The target was the IraD/Gp25-like domain-containing protein from Novispirillaceae.

Target sequence: MAGMDASTGLLLGGVAHIRQSVTDILMTPLGSLLWRPDYGSLIPGALDRPMTPDFVSWVAHEAAIRLRRWEDRWTLRRSVPLVSRQGQLVLTLEGTLTDTGQLYVFDVQVKA

Starting minibinder: SLKAELIASTEKAIAEAEREGAPPEEIKRLREILERFKSMEIPDHEVVFPGEEPPSLEFLERILRILEQ

Predicted structure:
């Protein structure tokens, strides 16, 4: 699926297409796509839960499972869930491009 | 705890960078990040840093930026 752009129709440079795909995987509710009911994650359906340490850790674990399942162009090495001073939940993700081994790091805000 | 893990992981990154002969500017930045993590009030939750490899400088930079927001 190299080079497919699911979001904007713009030519995406470098790793921007992967970043969009990762965001889509994490923020698409499981069962919401008719042809791929197992695509996405449980994260959007759980965002009404209290921001406890257990919930925060679970978000990172769920993200790791789903990203390894659905994004094969970038291999996740680690994720750290962070709660900003503003109360946002952000996943900081480190991984490598599957074809080159090049490091690519980015963050995804999963809760405002 | 998140603070303890960030400190330990950054110390590990410094040790690896020194062993590999990384540029002095990279090692200096890692030490600056370590001191920032030590001085910060960091909300507590469990984290998992899988594998034996230390995190990259870029990963630690992003974490610091988010925590300083």
């Amino acid at each position: 699926m190299a080079g497919m752009d699911a979001s904007t129709g713009l030519l995406l440079g470098g790793v921007a297409h992967i970043r969009q795909s990762v965001t889509d995987i994490l923020m698409t509710p499981l069962g919401s796509l008719l042809w791929r009911p197992d695509y996405g994650s449980l994260i959007p359906g759980a965002l009404d839960r209290p921001m406890t340490p257990d919930f925060v850790s679970w978000v990172a674990h769920e993200a790791a499972i789903r990203l390894r399942r659905w994004e094969d162009r970038w291999t996740l090495r680690r994720s750290v869930p962070l709660v900003s001073r503003q109360g946002q939940l952000v996943l900081t993700l480190e991984g490598t491009l599957t074809d080159t081994g090049q490091l690519y790091v980015f963050d995804v805000q999963v809760k405002a | 705890s998140l603070k303890a893990e960030l400190i330990a992981s950054t110390e590990k990154a410094i040790a690896e960078a020194e062993r590999e002969g990384a540029p002095p500017e990279e090692i200096k930045r890692l030490r600056e990040i370590l001191e920032r993590f030590k001085s910060m009030e960091i909300p507590d939750h469990e984290v998992v840093f899988p594998g034996e490899e230390p995190p990259s400088l870029e990963f630690l930079e992003r974490i610091l930026r988010i925590l300083e927001q």

Every structure and every change in binding described here was computed, and none was measured.

The first step paired H45K with E58A. The binder's loop residue H45 lay against target P53, V56 and P81 and hydrogen-bonded to the P81 backbone, while E58, in helix 3, rested on target V105. Set against the starting design, the variant was a far weaker predicted binder and was dropped. It could not be placed reliably on the target. Lysine may have suited that nonpolar patch less well than a flat ring, but E58A could equally have been responsible.

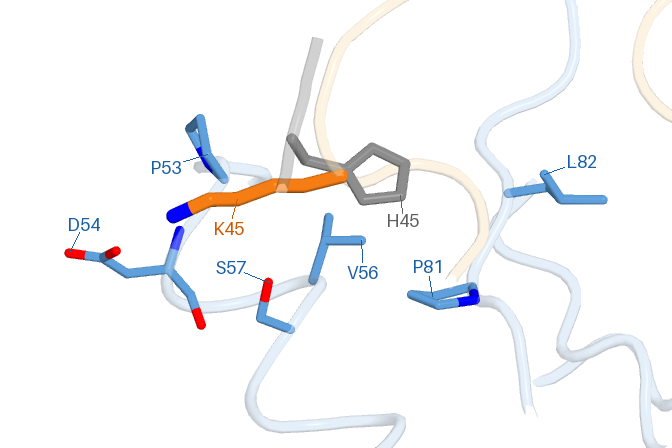
H45K laid onto the earlier pose near target P53, V56 and P81, with the old side chain gray, the new one orange and target residues blue. In every panel, a dashed line is a polar contact in that particular model; the discussion ignores those that don't recur across predictions.

Next, I63V shortened a helix 3 side chain that touched target V80, L82 and T92. The computed affinity held about steady, and isoleucine stayed. Valine lost V80 but kept L82 and T92, so the missing methyl group apparently contributed little.

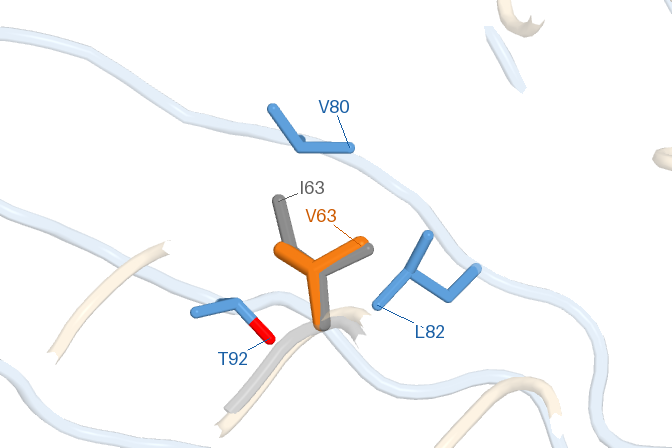
I63V beside target V80, L82 and T92.

P55N, S56R, E58I and E68D came together. In the loop, P55 leaned on target R78, and S56 hydrogen-bonded to target E94 and touched L103. In helix 3, E58 met target V105, and E68 only grazed target R85. The combination made for a much worse binder in the prediction and was discarded. No dependable pose emerged to explain why, although an arginine introduced near target R78 might have been repelled.

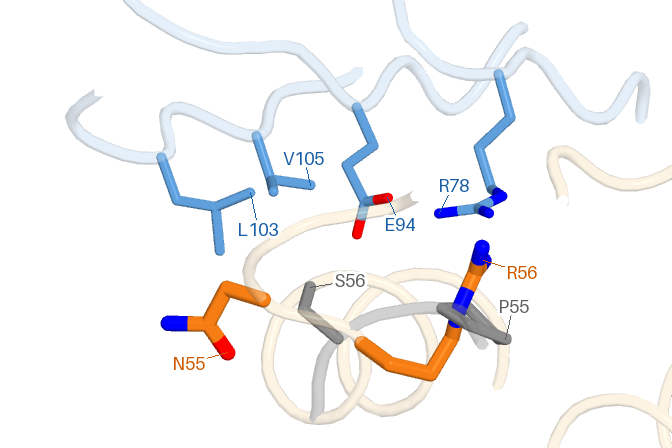
S56R and P55N overlaid on the earlier pose, with target R78, E94, L103 and V105.

P50V replaced a loop proline that sat against target R78. When it was modeled, the complex was destabilized, so proline was retained. Valine found no lasting contact. The neighboring binder residues V48 and F49 gained some, while I66 lost target D107 and L67 lost its backbone hydrogen bond to target R85. Perhaps the binder shifted without getting anything back from the new side chain.

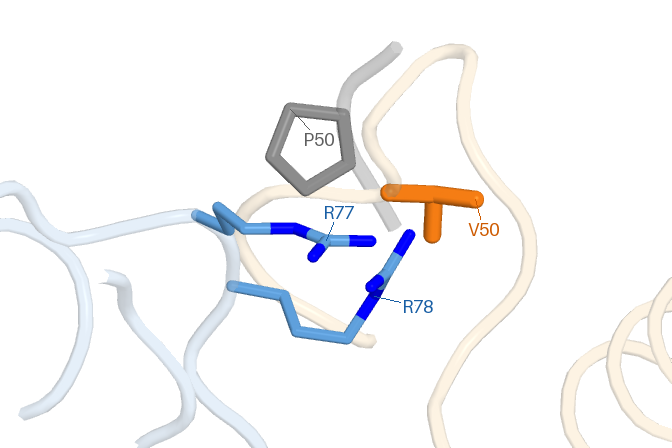
P50V near target R77 and R78.

The following step combined H45Y, F49D, G51S and I66N. H45 occupied the target's P53, V56 and P81 patch, F49 touched target V80, and G51, also in the loop, had no consistent partner. In helix 3, I66 lay on target L82, V90 and D107. Under these mutations the predicted interface became stronger, and the variant became the current lead.

Y45 gave up the histidine's hydrogen bond but extended its packing to target L82 and V83. D49 formed a salt bridge with target R78, N66 hydrogen-bonded to target T92 and D107, and S51 merely brushed target R77 and R78. Elsewhere, L2 reached target V80, and V48 settled on target A60 and H61. The broader ring and the matched polar groups were plausible contributors, but none was tested alone.

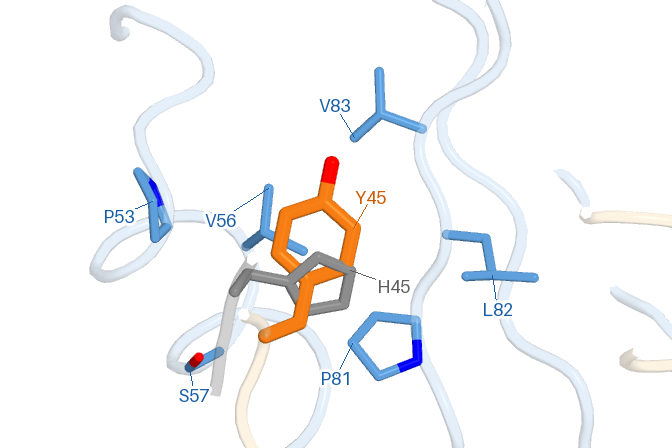
H45Y among target P53, V56, P81, L82 and V83.

Then came V48A, P55E, E58I and I63V. Besides touching target A60 and H61, V48 paired its backbone with that of target S79. P55 met target R78, E58 met target V105, and I63 met target V80 and T92. Swapped into the current lead, the set severely impaired predicted binding and was rejected. The pose was too uncertain to interpret. Since I63V alone had been tolerated earlier, suspicion fell mainly on the other mutations.

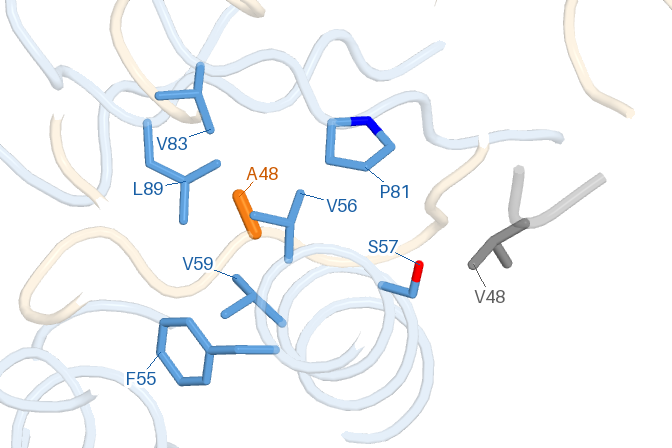
V48A superimposed on the earlier pose, with target V56, S57, V59 and P81.

P55D changed only the loop proline resting on target R78. Compared with the current lead, it was predicted to bind more weakly, and it was not kept. Aspartate made a salt bridge with R78, but also came close to the like charge of target E94. The backbone hydrogen bonds from V48 to target S79 and from E53 to target R78 disappeared, as did the contact of S56 with target L103. Proline probably held the loop in a shape worth more than the added ion pair.

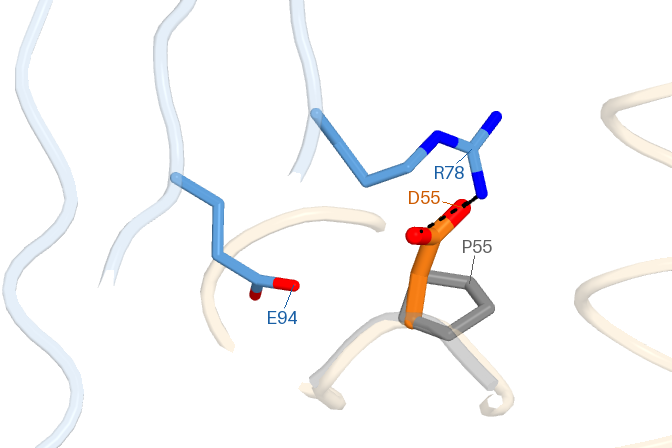
P55D with target R78 and E94.

P55L was tried alongside R62V. The proline lay on target R78, while R62, in helix 3, touched target T92, V105 and F106 and formed a salt bridge with D107. Predicted affinity declined steeply, leaving the current lead in place. L55 still met R78, and V62 touched T92, V105 and D107, but the salt bridge and the F106 contact were gone. Farther away, Y45 traded target P81 and L82 for M51 and T52. Either the lost charge pair or a looser loop could have accounted for the drop.

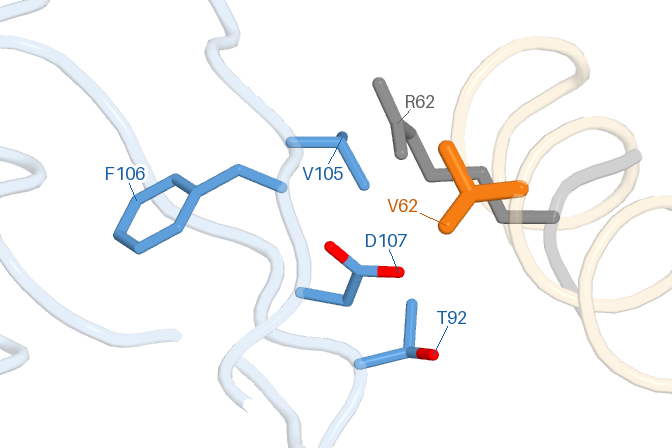
R62V beside target T92, V105, F106 and D107.

Another step introduced Y45L, D49V, S56H and E58M. Y45 spanned the target patch from P53 and V56 across to V83, D49 paired with target R78, S56 bonded to target E94, and E58 touched target V105. The result was a much poorer computed binder, which was set aside. L45 no longer reached target L82 or V83, and V49 touched R78 without a salt bridge. H56 exchanged the side-chain bond to E94 for one to target R77, and M58 added target L103. The losses presumably outweighed the gains, though their shares could not be separated.

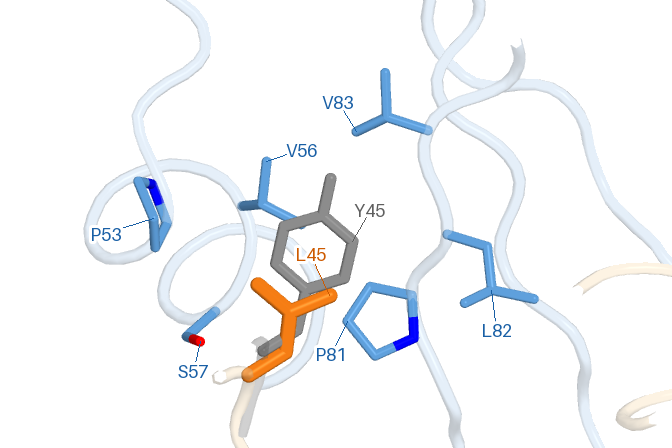
Y45L among target P53, V56, P81, L82 and V83.

S56A removed the hydroxyl from a residue that touched target L103 and bonded to target E94 through both side chain and backbone. The modeled complex was essentially unaffected, and serine stayed. Alanine preserved the backbone bond and the L103 contact, suggesting that the hydroxyl was dispensable.

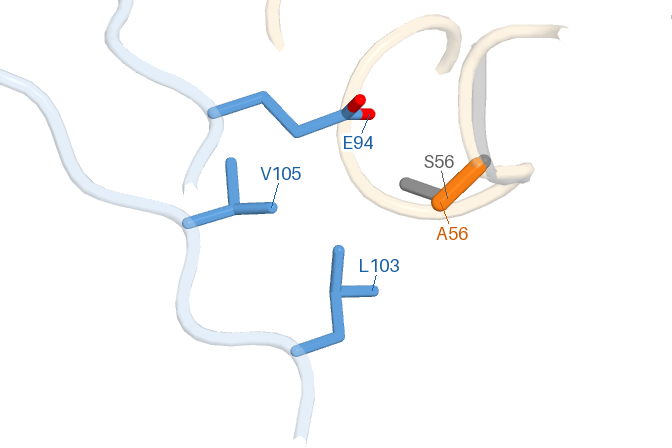
S56A near target E94, L103 and V105.

F59A cut back the helix 3 ring that lay across target R78, V80, T92, L93, E94 and V105. The interface was predicted to become far weaker, so phenylalanine was kept. Alanine reached only E94 and V105, and the binder's L2 also lost target V80. As a single mutation, this was good evidence that the ring anchored the helix on the face of the target's strands.

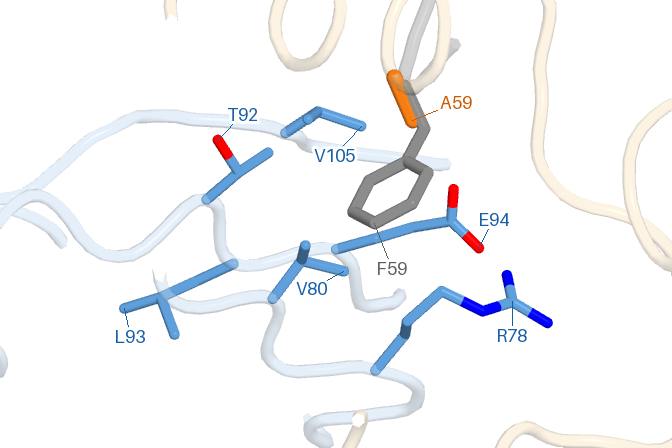
F59A with target R78, V80, T92, L93, E94 and V105.

E5Y and E53D followed. E5, in helix 1, had no regular target contact. E53, in the loop, lay against target R77, formed a salt bridge with it, and bonded through its backbone to target R78. The pair boosted predicted binding and was carried forward in the current lead. D53 kept both polar interactions, Y5 just skimmed target R78 and V80, and P54 lost a backbone bond to target R77. These contacts did not clearly explain the gain or assign it to either mutation.

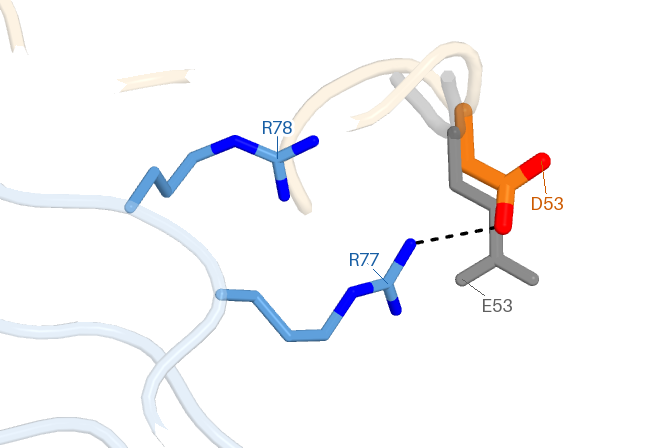
E53D beside target R77 and R78.

E46A trimmed a loop glutamate that touched target S57 and H61 and bonded to S57 through its backbone. Set against the current lead, it was a roughly equivalent predicted binder and was not adopted. Alanine lost H61 but kept both interactions with S57, so the carboxylate seemed to matter little.

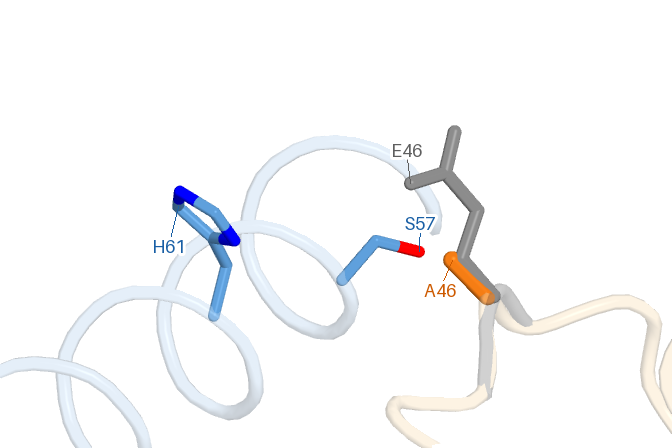
E46A near target S57 and H61.

E68A altered a residue at the end of helix 3 that scarcely reached target R85. The expected affinity stayed about level, and the current lead stood. Alanine had no persistent contact, consistent with a position at the fringe of the interface.

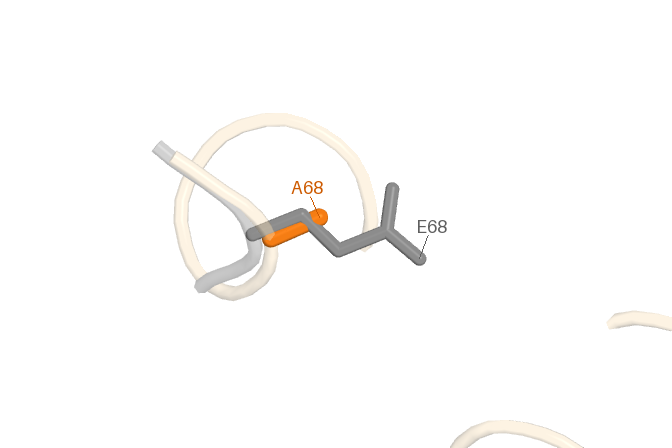
E68A, with no target residue close enough to be drawn.

D49L, F59W, R62M and E68Q were made at once. D49 and R62 formed salt bridges with target R78 and D107, respectively, F59 covered the strands around target V80 and T92, and E68 grazed target R85. Together they made for a far worse predicted binder and were dropped. No trustworthy pose was available. Neither leucine nor methionine could supply a salt bridge, and tryptophan may have been too bulky, but the cause remained unresolved.

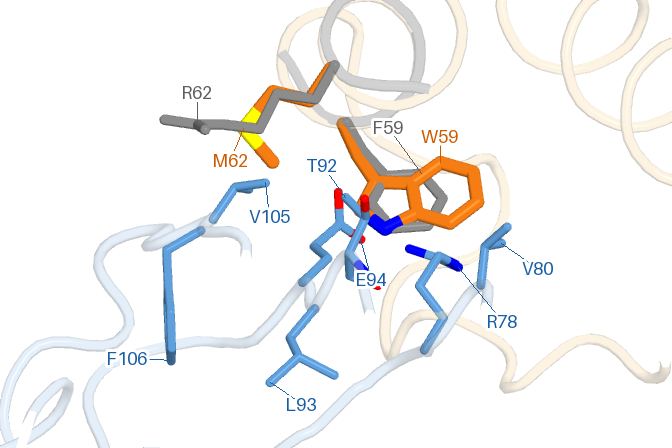
F59W and R62M laid onto the earlier pose, with target R78, V80, T92, E94, V105 and F106.

P50L replaced a loop proline that by then only brushed target R68 and R77. When it was modeled, the complex was stabilized, and this variant became the current lead. Leucine nestled against target R68 and L76, and its backbone paired with that of target R77. Y5 also gained a hydrogen bond to target R78, and S51 settled on R77. Leucine, longer than valine and unbranched at the beta carbon, probably reached a surface that valine had missed, although valine had been tried in a different loop sequence.

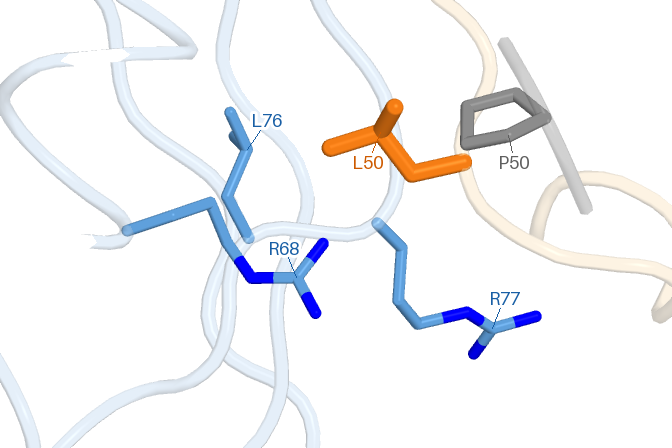
P50L beside target R68, L76 and R77.

That variant was the best of the run, carrying E5Y, H45Y, F49D, P50L, G51S, E53D and I66N. It was predicted to bind far better than the starting design, with a confidently modeled interface.

Final sequence: SLKAYLIASTEKAIAEAEREGAPPEEIKRLREILERFKSMEIPDYEVVDLSEDPPSLEFLERILRNLEQ

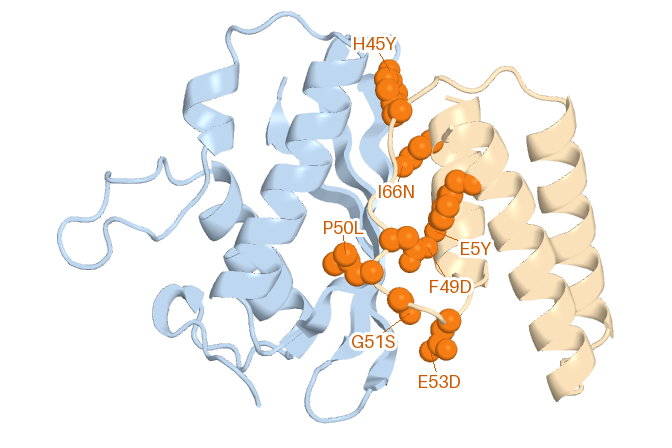
The whole final complex, with the target pale blue, the binder pale orange and the side chains that differ from the start as orange spheres.

The predictions favored a binder that ran a loop along the target's R77 to V80 strand and laid helix 3 across the adjoining strands. Single mutations gave the clearest preferences: the phenylalanine ring at binder position 59, proline at 55, and leucine at 50 reaching target R68 and L76. Grouped mutations pointed, less certainly, to tyrosine at 45 on the target's P53, V56 and P81 patch, aspartate at 49 opposite target R78, arginine at 62 opposite target D107, and asparagine at 66 bonding to target T92 and D107. Tyrosine at 5 and aspartate at 53 were favored as a pair.

Backbone hydrogen bonds from binder positions 46, 48, 50, 53 and 56 appeared to hold the loop in register. The side chains at 46 and 56 could shrink to alanine with little predicted effect, as could the peripheral one at 68, and 63 accepted valine. The predictions argued against stripping the ring from 59, putting valine at 50, or placing an acid at 55 near target E94. Every combination that removed the charge at binder position 49, 58 or 62 also fared badly, though none isolated that loss, so the safer choice was to preserve those charges along with the shape of the loop.